User: What surface does this nanobody cover on its target, an Ogr/Delta-type zinc finger protein from Enterobacteriaceae?

Target: MSRQIHIFCPECGERSTISKVTYSGVTGATLTCRCNNLDCGHIAVWECEFAHTVKSPMQIFDVTERQITPGRNKVSQFVLSCTNCGRRATITRTARVHDESYVLYVRCSHSDCQHRFVSRLNFKNAVVPGAGVSGRLIQDIIKYLPASERQNVIDALREAGR

Starting nanobody: QVQLQESGGGLVQAGGSLRLSCAASGRSLDDYDTGWFRQAPGKEREFVATVLWEIGETVYADFVKGRFTLSRDNAKNMVYLQMNSLKPEDTAVYYCGAQSIESPYVDLSDFSYWGQGTQVTVSS

Modelled complex:
């Protein structure tokens, strides 16, 4: 049974949607997520990496024996691969540690493998900062302006229509 | 339904130690992730430490910095928090929390079961 990962925006706490997945080898992936809150607009990059084994597989697969899930690059849905056999594994549980870190409980159900392991999903960086980050940036800009120029900046921002 | 009872709080001088205990009843802790949270006056409740039982992983908040150690004794249905090198900023009500391992999602800020809390006060 495959479970869809629910990733929350680290800026505003609303749900986000995976818009892009880039795989690195068998087990690694980078996820680009868009915040569903249009007023926030955050676009985040997350990294998913193998952390450790919970239950060793029944059989160790050599690199040449791995059966990487066909077509995982053809869809925007995230496919997590077993670190042992390369086939699609199932996320059985997700633990949100804090706003920028998740622990994924993963199980390979194939009878010759049955590997149980943990992957971590960690926030890496923003591609587009959220509204809260933009506010701090604006405060920094105002901090460095001479007082005589602050009204000009305020007027320009009002004309920009935000 | 699992029920949680904290104990072991009190007044301690800075640099001192306390051991908090959490007794669980009604259900076995074998089926739960368990952890500790704290809430200082005027602040939101914050995560301290959790053991993710099924995977054998213990997670600590950054402010712990090796000073606290979470442990469980499932035979006694108990969870403990050993707090060493206590600082005045550790002053708070400490809560024990539990979340069923059967739940497909767990948020360390949103456990389903809580105790009533135990006061820890660290004087300078």
């Amino acid at each position: 049974m495959s479970r869809q990962i629910h990733i929350f925006c680290p800026e505003c706490g609303e749900r986000s949607t995976i818009s892009k997945v880039t795989y690195s080898g068998v087990t690694g992936a980078t996820l680009t997520c868009r915040c569903n809150n249009l007023d926030c607009g955050h676009i985040a990059v997350w990294e998913c990496e193998f952390a450790h084994t919970v239950k060793s597989p029944m059989q160790i697969f050599d690199v040449t024996e791995r059966q990487i899930t066909p077509g995982r690059n053809k869809v925007s849905q995230f496919v997590l691969s077993c670190t042992n056999c390369g086939r699609r594994a199932t996320i059985t549980r997700t633990a949100r540690v804090h706003d920028e870190s998740y622990v994924l409980y993963v199980r390979c159900s194939h009878s010759d493998c049955q590997h149980r392991f943990v992957s971590r999903l960690n926030f890496k960086n923003a591609v587009v900062p959220g509204a809260g980050v933009s506010g701090r940036l604006i405060q920094d800009i105002i901090k460095y302006l001479p007082a005589s120029e602050r009204q000009n900046v305020i007027d320009a921002l009002r004309e920009a229509g935000r | 339904q699992v029920q949680l009872q904290e104990s072991g709080g009190g007044l301690v001088q800075a640099g001192g130690s306390l051991r908090l205990s959490c007794a669980a009843s009604g259900r076995s802790l074998d089926d739960y992730d368990t952890g500790w949270f704290r809430q200082a006056p005027g602040k939101e409740r914050e995560f301290v430490a959790t053991v993710l039982w099924e995977i054998g992983e213990t997670v600590y908040a950054d402010f712990v910095k090796g000073r606290f150690t979470l442990s469980r004794d499932n035979a006694k249905n108990m969870v403990y928090l050993q707090m060493n090198s206590l600082k005045p900023e550790d002053t708070a009500v400490y809560y024990c929390g539990a979340q069923s391992i059967e739940s497909p999602y767990v948020d360390l800020s949103d456990f389903s079961y809580w105790g009533q809390g135990t006061q820890v006060t660290v004087s300078s």

Reply: It covers an arginine-rich patch made mostly of strands. With each chain numbered sequentially, the binder's CDR3 runs along target Arg93 to Val97, CDR1 reaches target Arg93, and CDR2 lies over target His52, Val54, Tyr105, Arg116, Val118 and Arg120. All structures and binding changes here are computed, not measured. Each candidate is built on, and compared with, the best binder so far, called the reference.

User: Would p.Glu54Trp be a step backward for this binder?

Reply: Yes, predicted binding worsens greatly. Binder Glu54 forms a salt bridge with target Arg116, whereas the candidate has no reliable placement on the target. The bulky ring may fit poorly here.

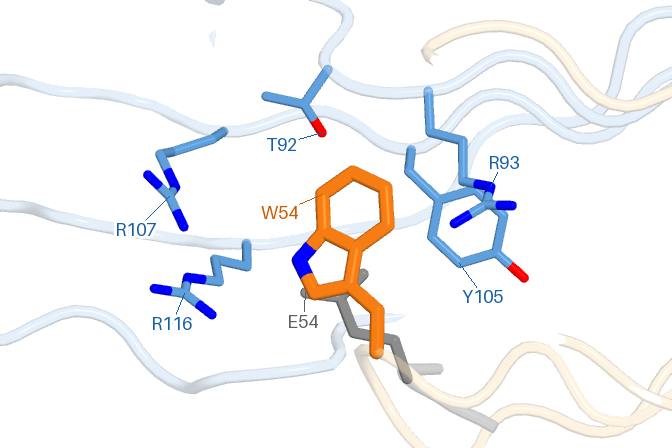
The p.Glu54Trp replacement near target Arg93, Tyr105 and Arg116, with the old side chain gray, the new one orange and target residues blue. Dashes in these pictures mark polar contacts in a single prediction; the text counts only contacts that most of the models share.

User: Would p.Glu54Ser help or hurt the interaction?

Reply: Hurt, and badly, in the prediction. Again no dependable pose emerges. Serine may be too short to fill the space glutamate occupies beside target Arg116.

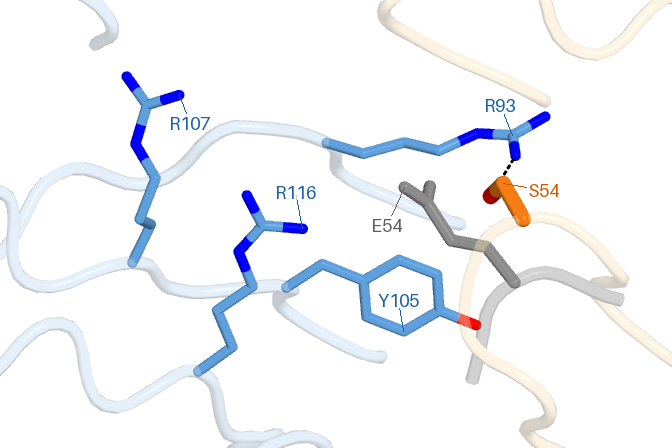
The p.Glu54Ser replacement near target Arg93, Tyr105 and Arg116.

User: Is p.Gln99Glu with p.Ile101Asp a gain-of-affinity pair?

Reply: No, it reduces predicted affinity. Both original residues only graze target Arg93. Acids might seem suited to an arginine, but the candidate's placement is uncertain, and this pair alone cannot show which replacement is responsible.

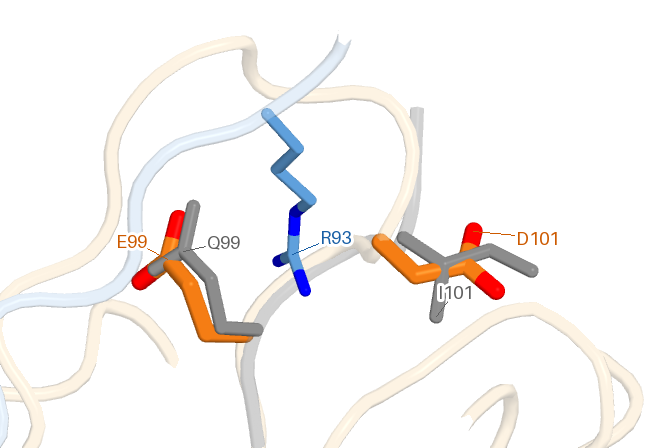
The p.Gln99Glu and p.Ile101Asp replacements near target Arg93.

User: Suppose p.Leu108Pro were present. Would this become a poorer binder?

Reply: Yes, a much poorer one is predicted. Binder Leu108 rests against target Val97 and shares a backbone hydrogen bond with target Arg96. Proline lacks an amide hydrogen and constrains the backbone, which probably disrupts that pairing and leaves the pose unresolved.

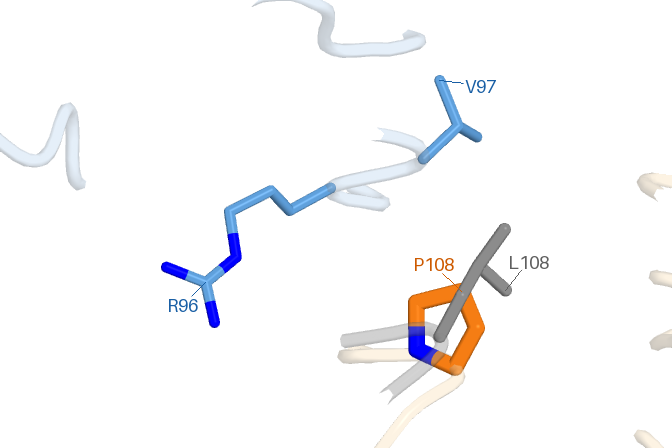
The p.Leu108Pro replacement near target Arg96 and Val97.

User: p.Ile55Asp with p.Glu57Gly: good idea or bad idea for binding?

Reply: Bad idea; modelled binding drops sharply, with no trustworthy pose. Binder Ile55 nestles against target Val54, Tyr105 and Val118, while binder Glu57 hydrogen-bonds to target His52 and pairs with target Arg120. Putting charge on that hydrophobic patch or removing the salt bridge could each be costly.

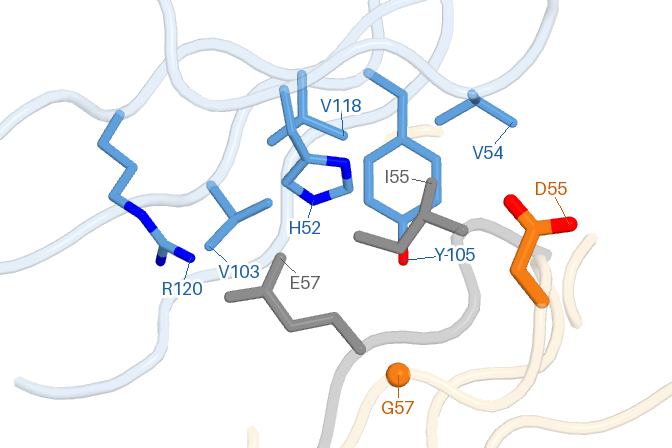
The p.Ile55Asp and p.Glu57Gly replacements near target His52, Val54, Tyr105, Val118 and Arg120.

User: Would p.Asp33Arg with p.Val59Thr be a step backward?

Reply: Yes, predicted binding falls steeply, and no clear pose remains. Binder Asp33 forms a salt bridge with target Arg93, while binder Val59 just brushes target Val97. Repulsion between two arginines is a plausible cause, though the threonine may contribute.

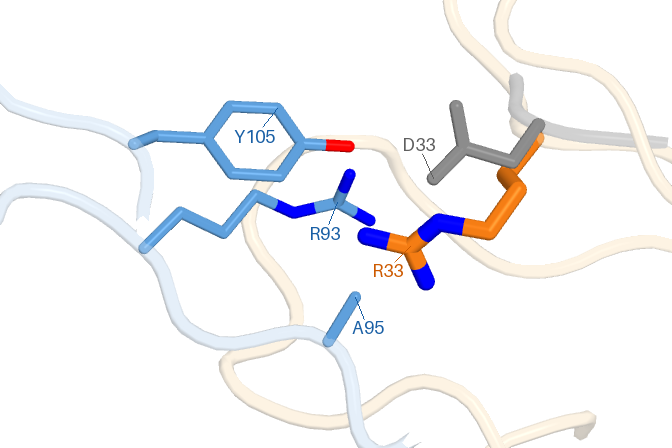
The p.Asp33Arg replacement near target Arg93, Ala95 and Tyr105.

User: Would p.Gln99Glu alone help or hurt?

Reply: Help, according to the prediction, so this candidate becomes the reference. Like glutamine, the glutamate only grazes target Arg93, so its contacts don't explain the gain, though longer-range attraction to the basic surface might. The earlier pair's loss now points to p.Ile101Asp, at least in that combination.

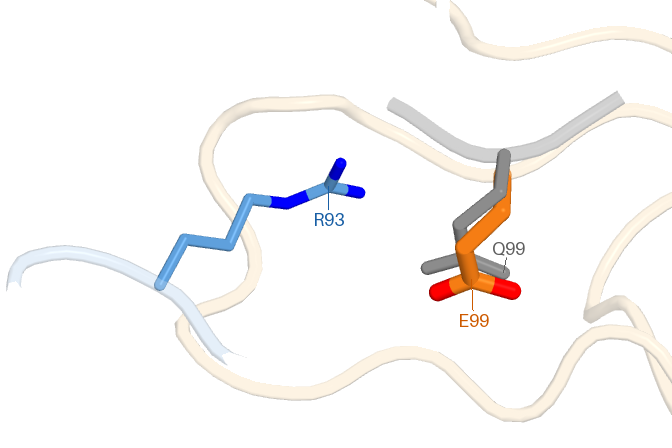
The p.Gln99Glu replacement near target Arg93.

User: Is p.Ile55Glu a gain-of-affinity substitution?

Reply: No, it greatly reduces predicted affinity. Isoleucine fits against target Val54, Tyr105 and Val118, whereas glutamate yields no convincing pose. With this replacement isolated, the likely lesson is that the patch resists burying an acid.

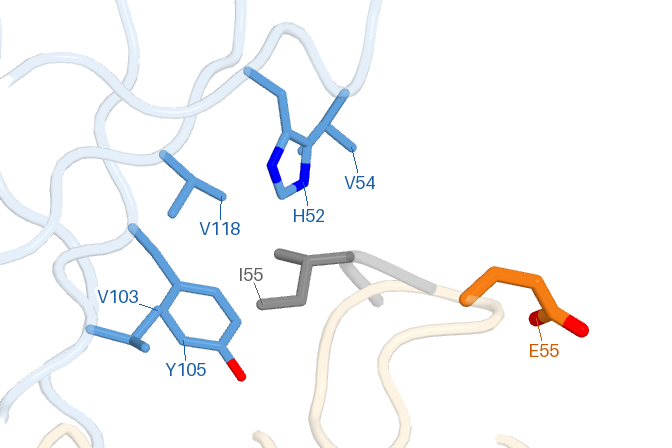
The p.Ile55Glu replacement near target Val54, Tyr105 and Val118.

User: Suppose p.Ile101Tyr and p.Asp107Tyr were present. Would the binder be poorer?

Reply: Yes, far poorer in the prediction, and its placement is uncertain. In the reference, binder Ile101 makes a backbone hydrogen bond to target Arg93, and binder Asp107 lies against target Arg96 in a salt bridge. Tyrosine cannot supply that charge, and either ring might crowd the loop.

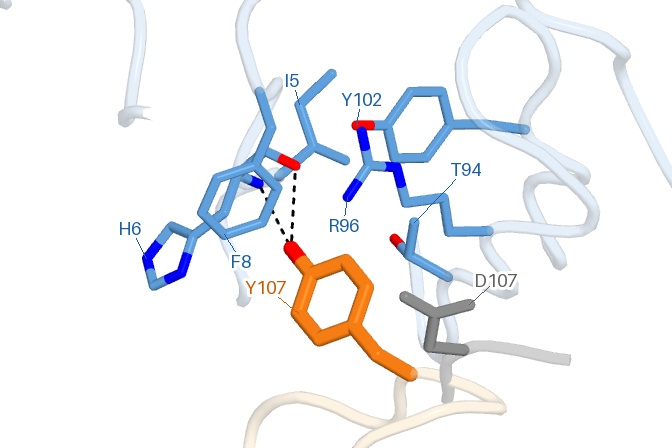
The p.Asp107Tyr replacement near target Phe8, Thr94 and Arg96.

User: p.Leu108Ile with p.Ser109Trp: good idea or bad idea?

Reply: Good idea; computed affinity rises, and both replacements join the reference. Binder Ile108 keeps leucine's backbone bond to target Arg96 and contact with target Val97, and adds packing against that arginine. Binder Ser109 has no lasting contact, but tryptophan spreads across target Arg96, Val97 and His98.

Elsewhere, binder Leu52 meets target Ala95, binder Val59 settles against target Val97, and binder Tyr105 gains a hydrogen bond to target Arg96. The broader coverage probably helps, though neither replacement can take sole credit.

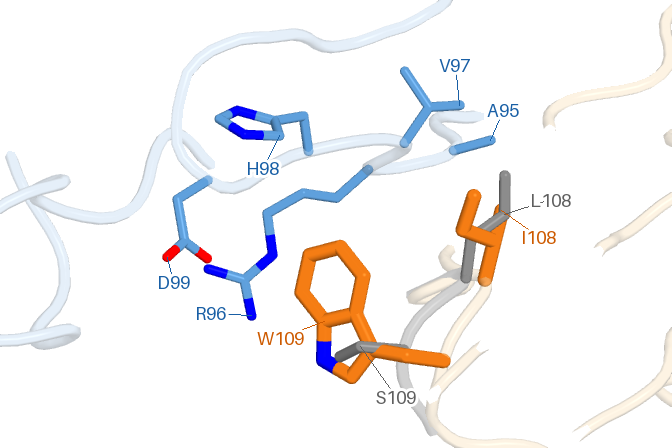
The p.Leu108Ile and p.Ser109Trp replacements near target Arg96, Val97 and His98.

User: Would p.Glu54Gln with p.Ser103Arg be a step backward?

Reply: No, a predicted step forward, and both are carried into the reference. Binder Gln54 gives up the salt bridge with target Arg116 but keeps the packing that glutamate now makes against target Tyr105. Binder Arg103 retains serine's backbone hydrogen bond to target Arg93.

These contacts don't account for the gain. Given the tryptophan and serine results, however, size and shape may matter more than charge at binder position 54.

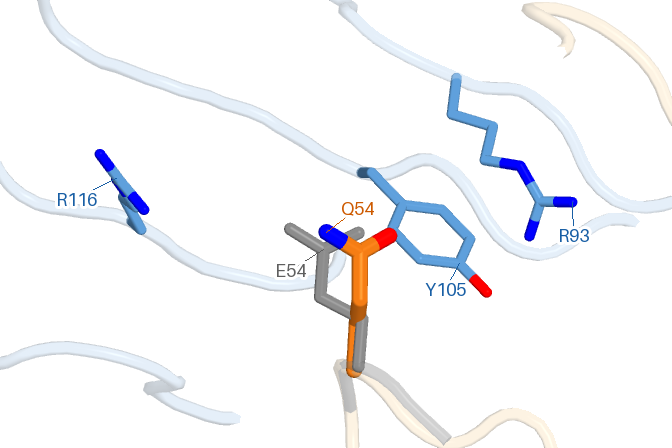
The p.Glu54Gln replacement near target Arg93, Tyr105 and Arg116.

User: Would p.Asp33Gln with p.Glu57Asp help or hurt?

Reply: Hurt considerably, as modelled. Binder Gln33 loses the salt bridge to target Arg93, merely skimming it and target Tyr105. Binder Asp57 still pairs with target Arg120.

CDR2 contacts also shift. Binder Trp53 engages target Tyr105, binder Gln54 moves from that tyrosine to target Val54, and binder Leu52 and Ile55 lose target Ala95 and Val54, respectively. The missing charge, the shorter acid or both may be responsible.

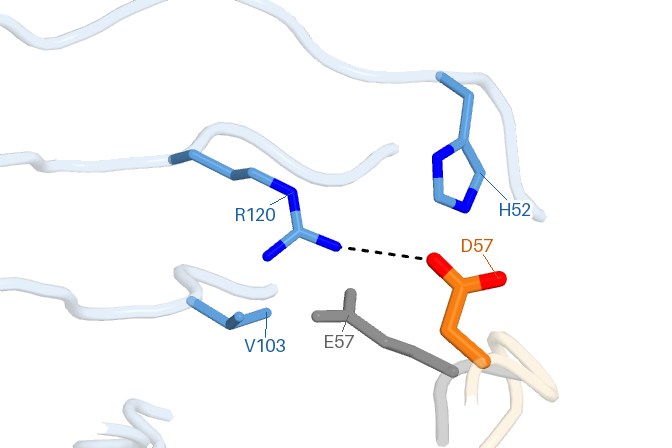
The p.Glu57Asp replacement near target His52, Val103 and Arg120.

User: Is p.Ile101Val with p.Tyr105Asp a gain-of-affinity pair?

Reply: No, predicted affinity is much lower. Binder Val101 preserves the backbone bond to target Arg93. Binder Tyr105 lies against target His6, Phe8, Thr94 and Arg96, also hydrogen-bonding to that arginine. Aspartate trades all this for a salt bridge with target Arg3 and a hydrogen bond to target His6. Those probably cannot make up for the ring, although the valine's share is unknown.

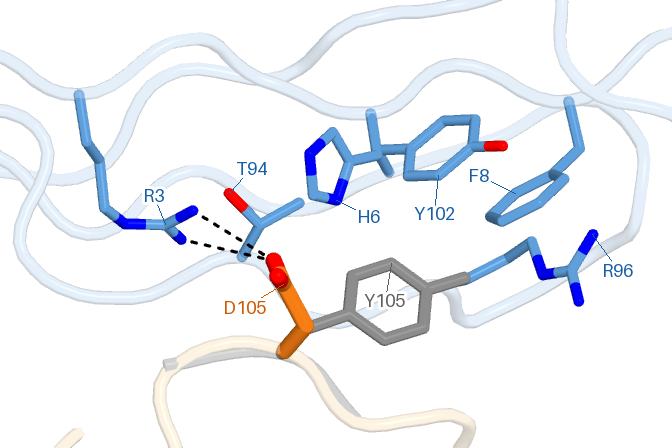
The p.Tyr105Asp replacement near target Arg3, His6, Phe8, Thr94 and Arg96.

User: Suppose p.Glu102Arg were present. Would this become a poorer binder?

Reply: No, it is predicted to be about as good, so the reference stays. Neither side chain touches the target consistently, which probably explains why reversing the charge matters so little.

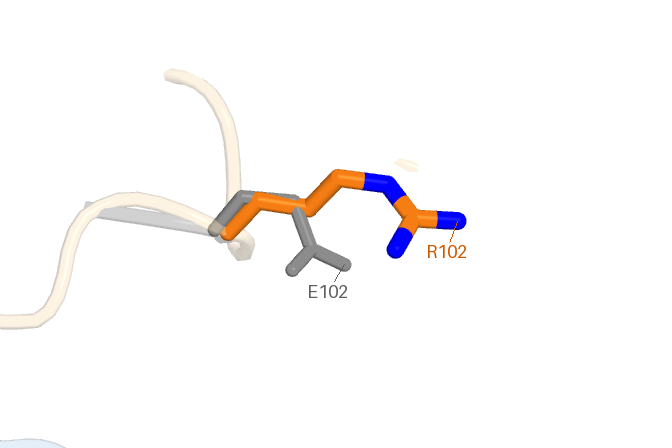
The p.Glu102Arg replacement, with no target residue close enough to draw.

User: p.Leu52Ile with p.Ser100Ile: good idea or bad idea?

Reply: Bad idea; predicted binding drops heavily, leaving no credible pose. Binder Leu52 sits against target Ala95, and binder Ser100 hydrogen-bonds through its backbone to target Arg93. Isoleucine branches close to the backbone and could distort either site.

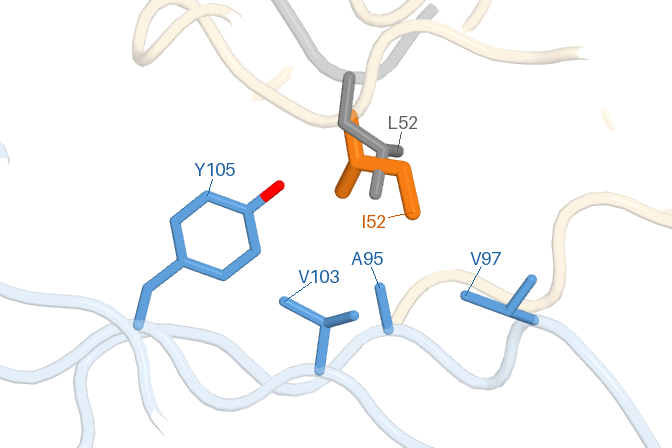
The p.Leu52Ile replacement near target Ala95, Val97, Val103 and Tyr105.

User: Which design comes out best overall?

Reply: The one carrying p.Glu54Gln, p.Gln99Glu, p.Ser103Arg, p.Leu108Ile and p.Ser109Trp. It is predicted to bind far better than the starting nanobody, with moderate confidence in its interface.

Its sequence: QVQLQESGGGLVQAGGSLRLSCAASGRSLDDYDTGWFRQAPGKEREFVATVLWQIGETVYADFVKGRFTLSRDNAKNMVYLQMNSLKPEDTAVYYCGAESIERPYVDIWDFSYWGQGTQVTVSS

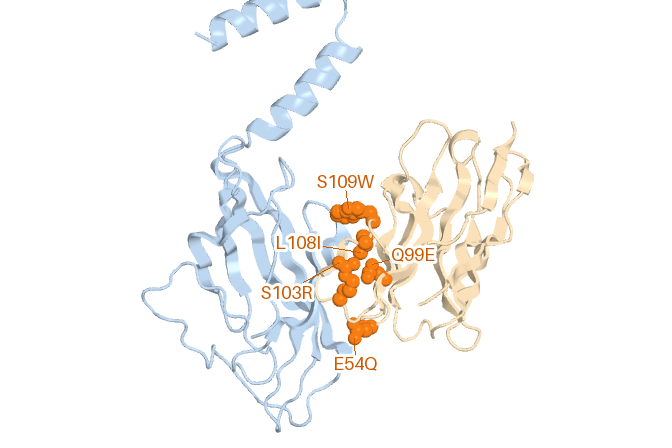
The final complex, with the target pale blue, the binder pale orange and side chains differing from the start as orange spheres.

User: What does this target want from a binder?

Reply: The predictions favor a CDR3 whose backbone pairs with target Thr94 and Arg96 through binder Pro104, Val106 and Ile108, and bonds to target Arg93 through binder positions 100, 101 and 103. Around that, they favor aromatic rings at binder 105, against target His6 and Phe8, and at binder 109, over target Arg96 to His98.

In CDR2, the favored residues are hydrophobic Leu52 and Ile55, with a glutamine-sized side chain at 54. Acids appear useful at binder 33, 57 and 107, facing target Arg93, Arg120 and Arg96, respectively, though each is altered only in a pair. Glutamate is also preferred to glutamine at binder 99.

The predictions argue against proline at binder 108, tryptophan or serine at 54, acids at 55 and, less certainly, aspartate at 101 or 105. Basic as this surface is, negative charge seems unable to stand in for close hydrophobic packing.